Changes to a designed minibinder against a Burkholderiales phosphohydrolase

The most distinctive residue of the site is a tryptophan on a helix of the target. Leucine, isoleucine and methionine side chains lie near it, and arginine and histidine lie farther along the surface. The target is a phosphohydrolase from Burkholderiales, and the chain modelled here may be only one domain of it. A binder for this site has to suit both a hydrophobic patch and a positively charged one.

Target sequence: MTPSHWILTADGTDQHINGLQLLVQNKAPRIEVIAHSLAQINRFTGHAARPYSVAEHSILVADILDAQGHNCHVQRLGLMHDAHECMTGDAASPVKWVLNLAWIMFENPLAKLVRQHYHLQTAHTAYRHLVKHADLTALATERRDLMPFKAARNLLWDVIDRPGREVPALEAVSLNTPVREAMTWKHHRDTFLQRYELLTAQCQQMPGATA

The starting binder is a minibinder that meets the target through its second, third and fourth helices.

Starting binder sequence: MTFEEIKEKLEKKYEENPEKFKEKLANVLAKQYIKMLEEKGEDNADLDLAREVFQDYIEDNIDDAISILAEFYLEYGWGGDLDDDDALDLFDLN

Backbone model:
């Protein structure tokens, strides 16, 4: 008898999370379920100065890509790059290292499932490096504004602090403002959904990466 | 060797032939994962599918993938229990 491999999602679905099987069956959560979940999963294991969801992060990544002048396929890929976390949760780096191969084999098929279902695979192949850099820029901004990090006291974060390849935080954005503090998870859920629908419509009008 | 010394040696092997290194690494990680499943009594192992997943992971995460391999070297010594030519080649750090 196989142990439990499913979670009950917000729309009443028993969502199986054994990703290798799901890739064969192409059963990803609906976008409304993704938005609902991501808006309630807080990053940094809850140690940020305020609740900071995967949904807010995903919107920020899309905003960075937009400000850089990238097309809708790149922005849509950026918005959806952590969508599989509606199934895995947000795991801190030390947890991923302890689990190593098992975590990779849990997470990566689920990320690929989302890309297949939402027709992101062609964009991923073409633009994954742009999304990765925007993600690191978001991380640097989040650390500056939301984490109690002090370079003189705390361990450096290798992915953004590597000498000669430091990733700067955004100058034009502050994540620790009274306006953002007052926003609810439902605001970020709705913004994520609206952005997804807008970008999807734009991508349908633009020939290219629809697979 | 320390973790850092092992990692540096693996990074040099990667730089010498990145595509061949990535191919061997994906094979080794997939085989190690399948072995972990078999030790737990799992009989639904698909090596080819695991290899594809690790190939995709390595493309985006080469530094982390090398770190995983370095940790395996430390924990299991010489390629662990894998009787595999790619493992023997990757762990030949002398």
């Amino acid at each position: 008898m196989t142990p439990s491999h499913w979670i009950l999602t917000a729309d009443g679905t028993d969502q199986h999370i054994n990703g290798l099987q799901l890739l064969v069956q192409n059963k990803a959560p609906r976008i409304e379920v993704i938005a609902h979940s991501l808006a309630q999963i807080n990053r940094f294991t809850g140690h940020a100065a305020r609740p900071y969801s995967v949904a807010e992060h995903s919107i920020l990544v899309a905003d960075i890509l937009d400000a850089q002048g990238h097309n809708c396929h790149v922005q849509r890929l950026g918005l959806m790059h952590d969508a599989h976390e509606c199934m895995t949760g947000d795991a801190a780096s030390p947890v991923k290292w302890v689990l190593n191969l098992a975590w990779i084999m849990f997470e990566n098929p689920l990320a690929k499932l989302v890309r297949q279902h939402y027709h992101l695979q062609t964009a991923h192949t073409a633009y994954r490096h742009l999304v990765k850099h925007a993600d690191l820029t978001a991380l640097a901004t989040e650390r500056r504004d939301l984490m109690p990090f002090k370079a003189a006291r705390n361990l450096l974060w290798d992915v953004i602090d590597r000498p000669g390849r430091e990733v700067p935080a955004l100058e034009a954005v502050s994540l620790n403002t009274p306006v953002r503090e007052a926003m609810t998870w439902k605001h970020h859920r709705d913004t994520f959904l609206q952005r997804y629908e807008l970008l999807t419509a734009q991508c349908q009008q633009m020939p290219g990466a629809t697979a | 060797m320390t973790f850092e010394e092992i990692k540096e040696k693996l990074e040099k092997k990667y730089e010498e032939n990145p595509e061949k290194f990535k191919e061997k690494l994906a094979n080794v990680l997939a085989k190690q994962y399948i072995k972990m499943l078999e030790e737990k009594g799992e009989d639904n192992a698909d090596l080819d599918l695991a290899r594809e997943v690790f190939q995709d992971y390595i493309e985006d995460n080469i530094d982390d993938a090398i770190s995983i391999l370095a940790e395996f070297y430390l924990e299991y010594g010489w390629g662990g229990d894998l009787d595999d030519d790619d493992a023997l080649d990757l762990f030949d750090l002398n």

Both the structures and the binding outcomes below were computed from modelled complexes of target and binder; none was measured. Each step was compared with the best design so far, which at the outset was the starting binder.

1. The first change was L25V, on the second helix of the binder. The interaction made by the L25V variant was predicted to keep the strength of the best design so far, which was left unchanged. Leu25 had no steady contact with the target, and neither did Val25. The change swapped one aliphatic side chain for a slightly smaller one away from the interface, which probably explains the small effect.

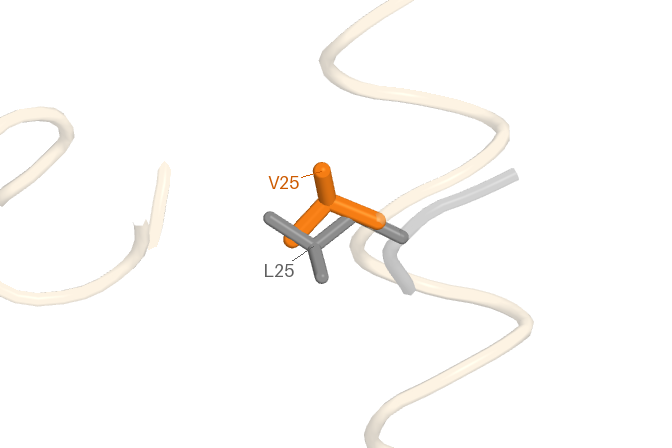
Close-up of L25V, with the old side chain in gray and the new one in orange; no target residue is close enough to be drawn. These views use one predicted model apiece and draw its polar contacts as dashes; some don't hold up in repeat predictions, and the text doesn't count them.

2. The next change was Y57N, on the third helix of the binder. The predicted binding call against the target was a loss, and the change was not kept. Tyr57 had rested against Ile104 and Asn108 of the target. Asn57 kept Asn108 and gained a hydrogen bond to Arg115, but it no longer reached Ile104. Small new contacts also appeared at Tyr33, Glu52 and Phe54 of the binder. The likely reason for the loss is that a short polar side chain covers a hydrophobic neighbour less well than an aromatic ring does.

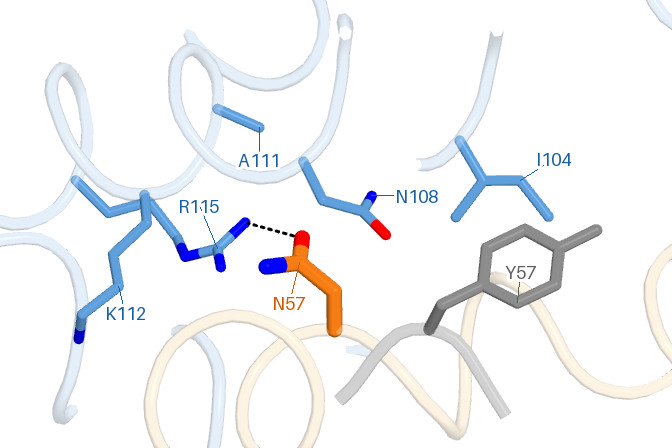
Close-up of Y57N, with target residues Ile104, Asn108, Ala111, Lys112 and Arg115.

3. Four changes were made together: Q32W and Y33F on the second helix, and L49W and E59W on the third. With all four on the binder, predicted binding was flat versus the best design so far, which stayed as it was. Trp32 kept the contact of Gln32 with Leu101 of the target. Phe33 held Leu101 and Met105 and added Leu20 and Ala102. Trp49 stayed on Leu20 and reached Pro109 and the backbone of Gly19, while Trp59 lay against Thr125 and Arg128. The added contacts brought no predicted gain, and the contacts do not say why. Lys7 of the binder did come near Arg162 of the target, a pairing of like charges.

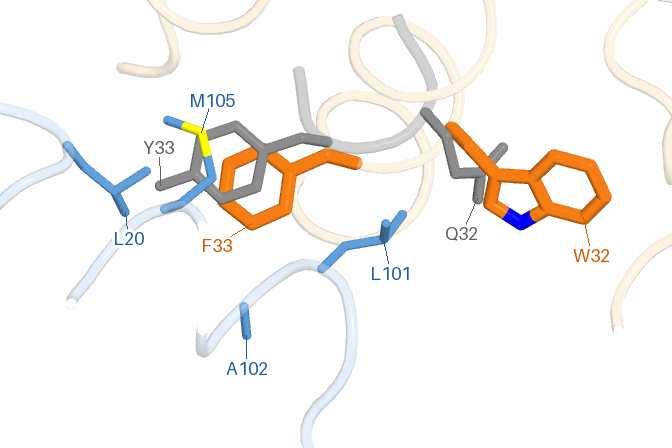
Close-up of Y33F and Q32W, with target residues Leu20, Leu101, Ala102 and Met105.

4. The change Y33V was then made alone on the second helix. The model said that it weakened the interface with the target, and Tyr33 was retained. Tyr33 had touched both Leu101 and Met105 of the target, whereas Val33 kept only Met105. Phe54 of the binder also lost its contact with Met105. Valine is much smaller than tyrosine and has no ring, so it probably left part of the hydrophobic surface uncovered.

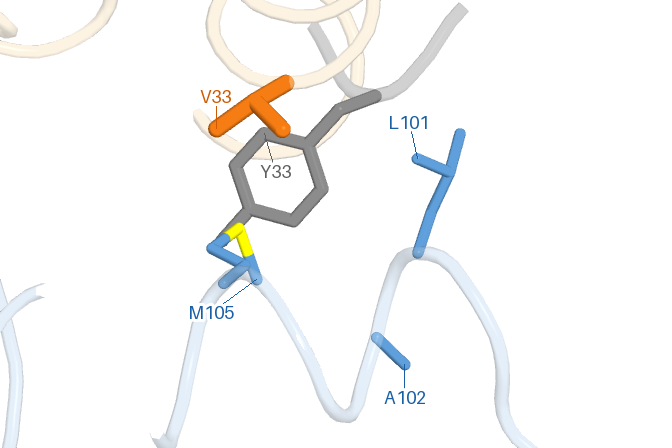
Close-up of Y33V, with target residues Leu101, Ala102 and Met105.

5. Four changes came together here: D56S and D60A on the third helix, and D64E and F72Y on the fourth. When it came to this set, binding to the target was predicted to get much worse, and none of the four was carried forward. Before the changes, Asp56 formed salt bridges with Arg115 and Arg128 of the target, Asp60 formed one with Arg128, Phe72 lay on Leu101, and Asp64 only grazed Trp97. The model gave no reliable placement for the variant, so its new contacts cannot be described. Removing two acids that faced arginines may have contributed, but the four effects cannot be separated.

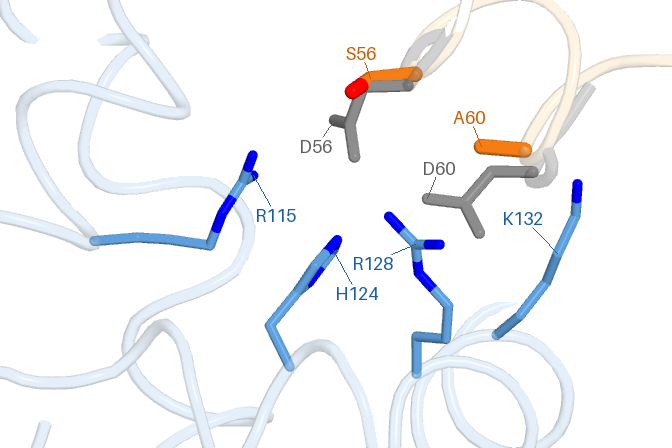
Close-up of D56S and D60A, with the variant laid onto the earlier design's pose, and target residues Arg115, His124, Arg128 and Lys132.

6. The change I68V was made on the fourth helix of the binder. Introduced into this binder, it was an improvement for predicted binding, and the variant became the best design so far. Ile68 had rested on Trp97 of the target. Val68 instead met Asn100 and Ile104, next to the tryptophan on the same face. The slightly smaller side chain may have settled better in this part of the surface, although the contacts alone do not prove it.

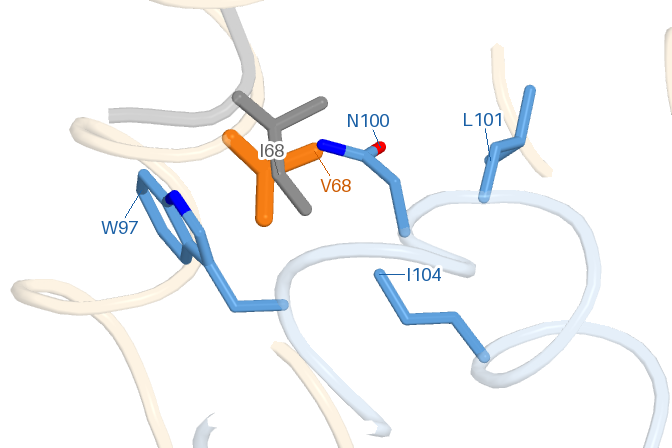
Close-up of I68V, with target residues Trp97, Asn100, Leu101 and Ile104.

7. With Val68 in place, the change E59R was made on the third helix. The interaction made by the E59R variant was predicted to lose strength against the best design so far, and Glu59 was kept. Glu59 had lain against Arg128 of the target. Arg59 placed a second positive charge near that residue, and repulsion between the two is the probable cause. Asp60 of the binder gained a contact with His124, which evidently did not make up for it.

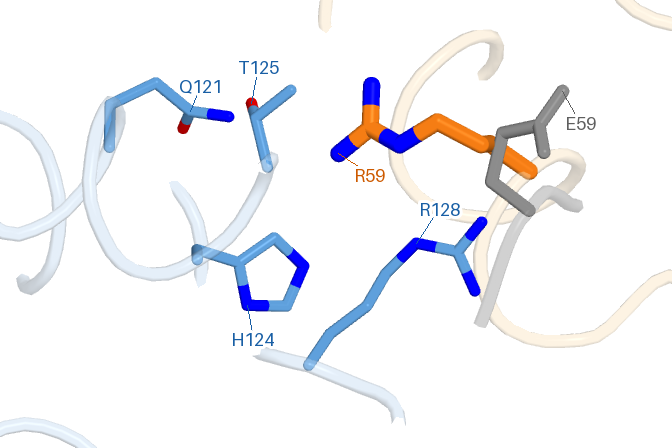
Close-up of E59R, with target residues Gln121, His124, Thr125 and Arg128.

8. The change Y33K returned to the second helix. The predicted binding call against the target was a large loss, and Tyr33 stayed. In the current best design, Tyr33 touched Leu20, Met105 and Pro109 of the target. Lys33 kept Met105 and formed a hydrogen bond to its backbone, but it lost the other two, and Leu49 of the binder also came away from Leu20. A charged, flexible chain is probably a poor replacement for an aromatic ring on this hydrophobic surface.

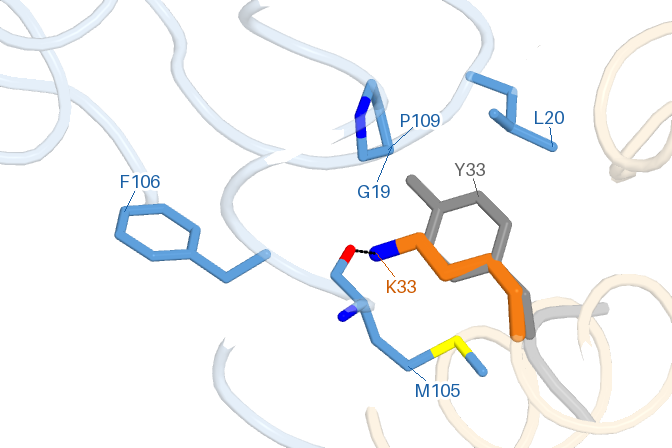
Close-up of Y33K, with target residues Gly19, Leu20, Met105, Phe106 and Pro109.

9. Four changes were combined: A50V, F54E and D60N on the third helix, and D63M on the fourth. With these on the binder, predicted binding was far down versus the best design so far, which was left as it was. Phe54 had covered Ile104 and Met105 of the target. Asp60 had bonded to His124 and Arg128, and Asp63 had formed a salt bridge with Arg162, while Ala50 had only a slight contact with Leu20. The variant could not be placed with confidence, so no new contacts can be read. The set put a charge among hydrophobic residues and removed charges facing arginines, which together may explain the result, but no single change can be blamed.

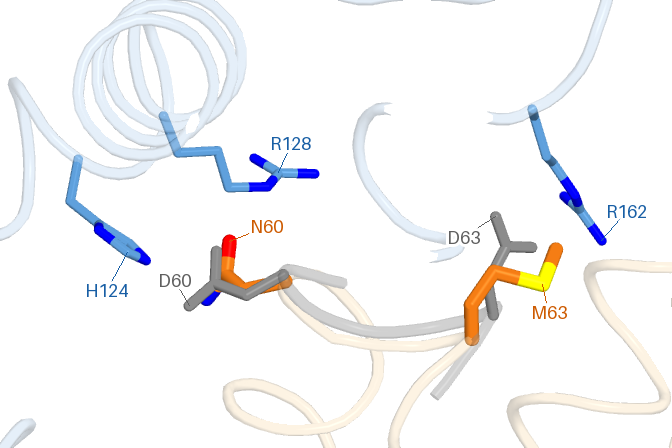
Close-up of D60N and D63M, with target residues His124, Arg128 and Arg162.

10. Another four changes followed: L29F on the second helix, E42K in a loop, and V53Y and E59L on the third helix. The model said that the set severely weakened the interface with the target, and it was set aside. The binder shifted on the target. Phe29 gained a firm contact with Leu101, and Tyr53 touched Leu20, Met105 and Pro109, but Lys42 and Leu59 held nothing steadily. Tyr33 lost Pro109, Leu37 lost Leu20, and Lys7 came near Arg162, which carries the same charge. These mixed contacts do not explain so large a loss, nor do they show which change caused it.

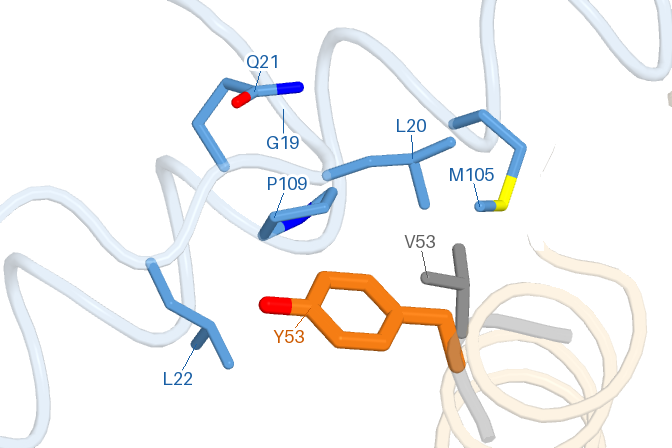
Close-up of V53Y, with the old binder laid onto the new pose, and target residues Gly19, Leu20, Gln21, Leu22, Met105 and Pro109.

11. The change D60N was now made alone on the third helix. When it came to D60N, binding to the target was predicted to get worse, and Asp60 was retained. Asp60 had paired a hydrogen bond to His124 of the target with a salt bridge to Arg128. Asn60 still lay against Arg128 but kept neither of those bonds. Asparagine is close to aspartate in size but carries no charge, so the missing negative charge is the likely reason.

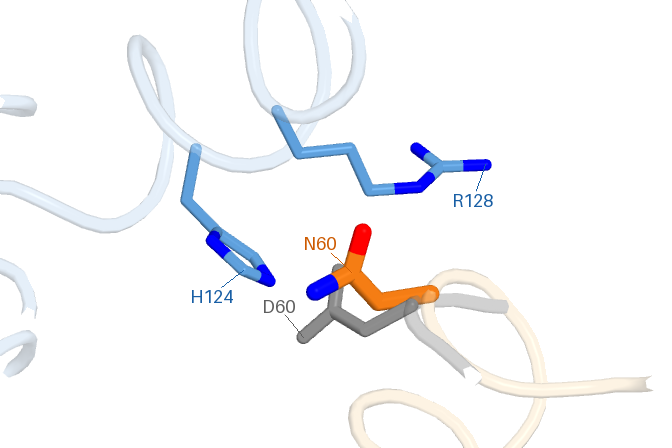
Close-up of D60N, with target residues His124 and Arg128.

12. Four changes were made together: L29F and Q32L on the second helix, and V68L and E75K on the fourth. Introduced into this binder, the set was an improvement for predicted binding, and all four were carried forward in the new best design. The binder shifted again. Phe29 and Leu32 both lay on Leu101 of the target, and Leu68 touched Trp97 and Asn100. Tyr33 moved from Leu20 and Pro109 to Leu101, Val53 gained Met105, and Phe54 gained Leu101. Position 75 had no steady contact before or after. More hydrophobic cover around Leu101 is a plausible reason, but the share of each change is unknown.

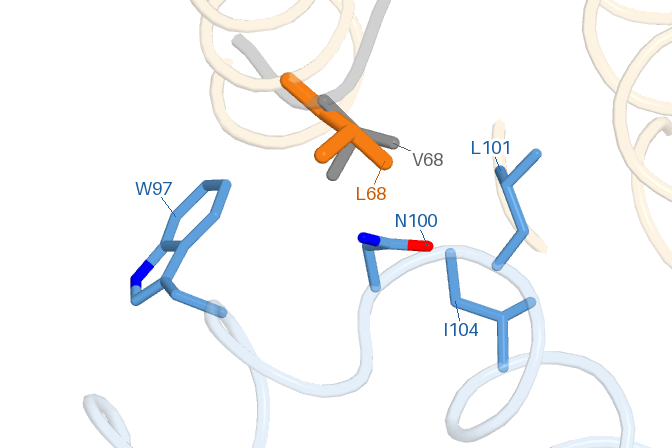
Close-up of V68L, with target residues Trp97, Asn100, Leu101 and Ile104.

13. The change L68F was made on the fourth helix of the new best design. The interaction made by the L68F variant was predicted to lose much of its strength against the best design so far, and Leu68 was kept. Phe68 still touched Trp97 and Asn100 of the target and added Ile104, so the contacts do not account for the loss. The bulkier, stiffer ring may fit poorly here.

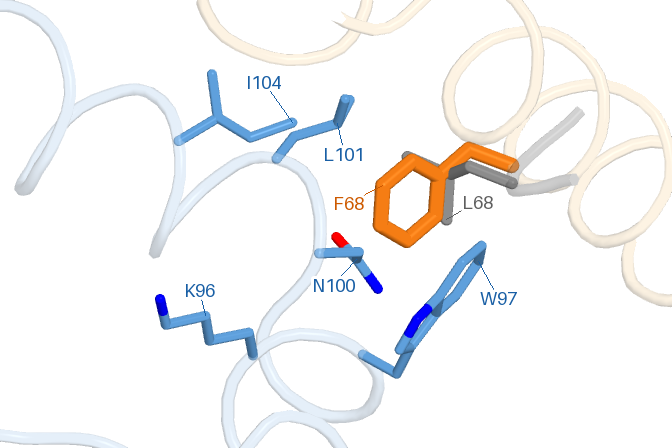
Close-up of L68F, with target residues Lys96, Trp97, Asn100, Leu101 and Ile104.

14. The change A50I was made on the third helix. The predicted binding call against the target was no change, and Ala50 remained. Ala50 had only brushed Met105 of the target, while Ile50 lay firmly against it. Glu52 of the binder also gained a salt bridge with Lys112. Why these additions brought no predicted benefit is not clear from the contacts.

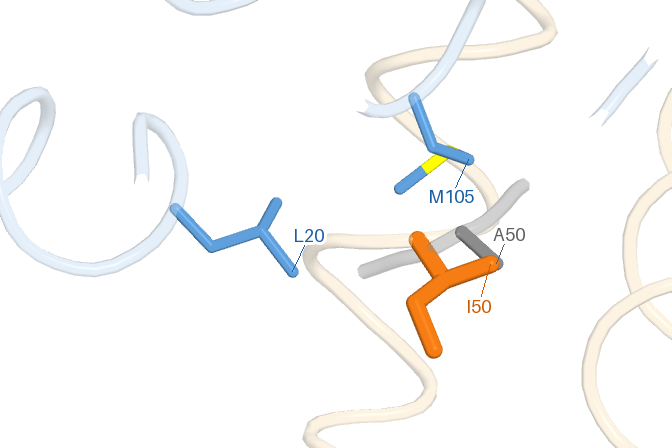
Close-up of A50I, with target residues Leu20 and Met105.

15. The change F54S was made one helical turn farther along the third helix. With F54S on the binder, predicted binding was far down versus the best design so far, and Phe54 was kept. Phe54 had covered Leu101, Ile104 and Met105 of the target, and Ser54 kept only a faint contact with Met105. Nearby, Tyr33 exchanged Leu101 for Leu20, Val53 gained Asn108, and Leu68 lost Trp97. A small polar side chain probably cannot fill the space that the ring had occupied among these hydrophobic residues.

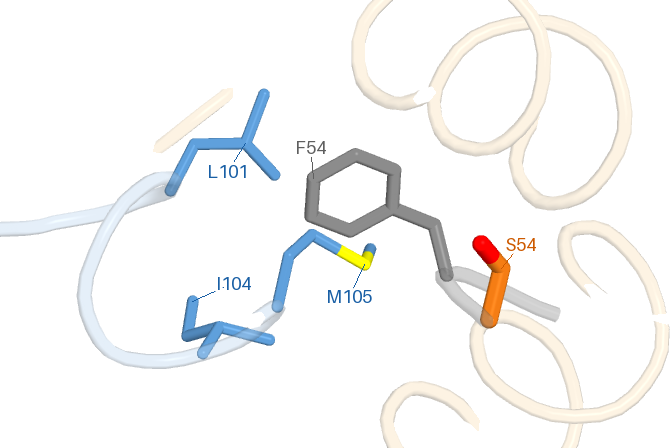
Close-up of F54S, with target residues Leu101, Ile104 and Met105.

16. The change E71S was made on the fourth helix. The model said that it left the interface with the target intact, and the best design so far was not replaced. Glu71 had made only a marginal contact with Trp97 of the target, and Ser71 made none that was steady. With so little contact to lose, a small effect is unsurprising.

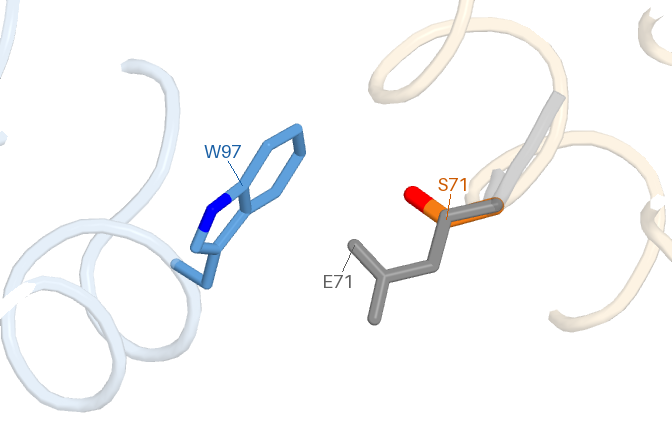
Close-up of E71S, with target residue Trp97.

17. The change Y33I was made on the second helix. When it came to Y33I, binding to the target was predicted to get worse, and Tyr33 was kept. Ile33 held Leu101 and Met105 of the target, as Tyr33 had, and also touched Ala102. The contacts therefore do not explain the loss, though the missing aromatic ring is a plausible cause.

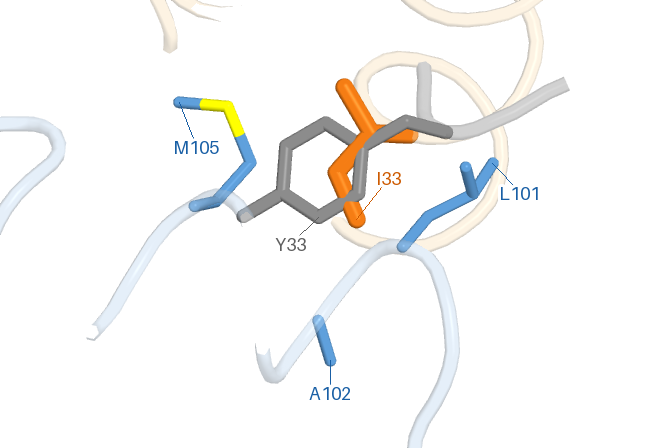
Close-up of Y33I, with target residues Leu101, Ala102 and Met105.

The best design overall was the one formed at step 12. It carries L29F, Q32L, I68L and E75K relative to the starting binder, and it was predicted to bind far better than that design.

Final binder sequence: MTFEEIKEKLEKKYEENPEKFKEKLANVFAKLYIKMLEEKGEDNADLDLAREVFQDYIEDNIDDAISLLAEFYLKYGWGGDLDDDDALDLFDLN

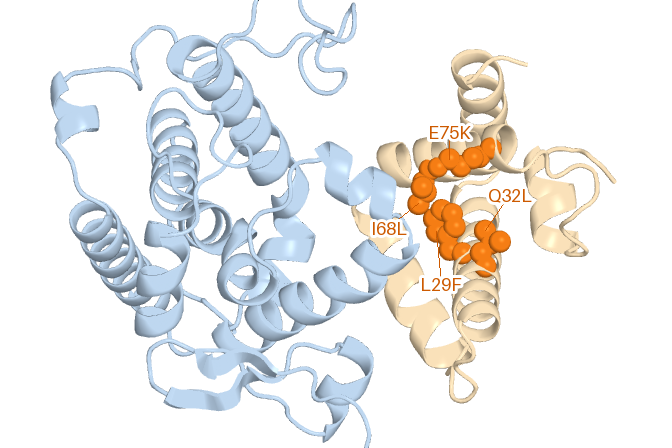
The whole final complex, with the target in pale blue, the binder in pale orange, and the side chains that differ from the start as orange spheres.

What this target wants from a binder, as far as the predictions go, is a hydrophobic centre with negative charge at one side. The centre faces Leu101, Ile104 and Met105 of the target. There the predictions favor phenylalanine at binder position 54 and tyrosine at 57, since a small polar residue at either was predicted to weaken binding. Position 33 favors an aromatic ring: valine, isoleucine and lysine were all predicted to be worse than tyrosine, while phenylalanine was tolerated as part of a set. Phe29 and Leu32 suit Leu101 in the final model, but their separate value is untested, and L29F also appeared in a set that was predicted to fail.

Beside Trp97 and Asn100, position 68 favors a modest aliphatic side chain. Valine was predicted to improve on isoleucine, and leucine was far preferred to phenylalanine, but leucine was never compared with valine alone.

Toward His124 and Arg128, position 60 favors aspartate, whose charge asparagine could not replace. An acid at 56 also appears useful, although it was removed only alongside other changes. Position 59 should not carry a positive charge; glutamate is the safe choice there, and tryptophan was tolerated within a set.

Positions 25 and 71 appear permissive for the changes tried, and position 50 accepted isoleucine without gain. The predictions advise against putting charge or small polar groups in the hydrophobic centre, placing positive charge near Arg128, and assuming that more contacts mean stronger binding.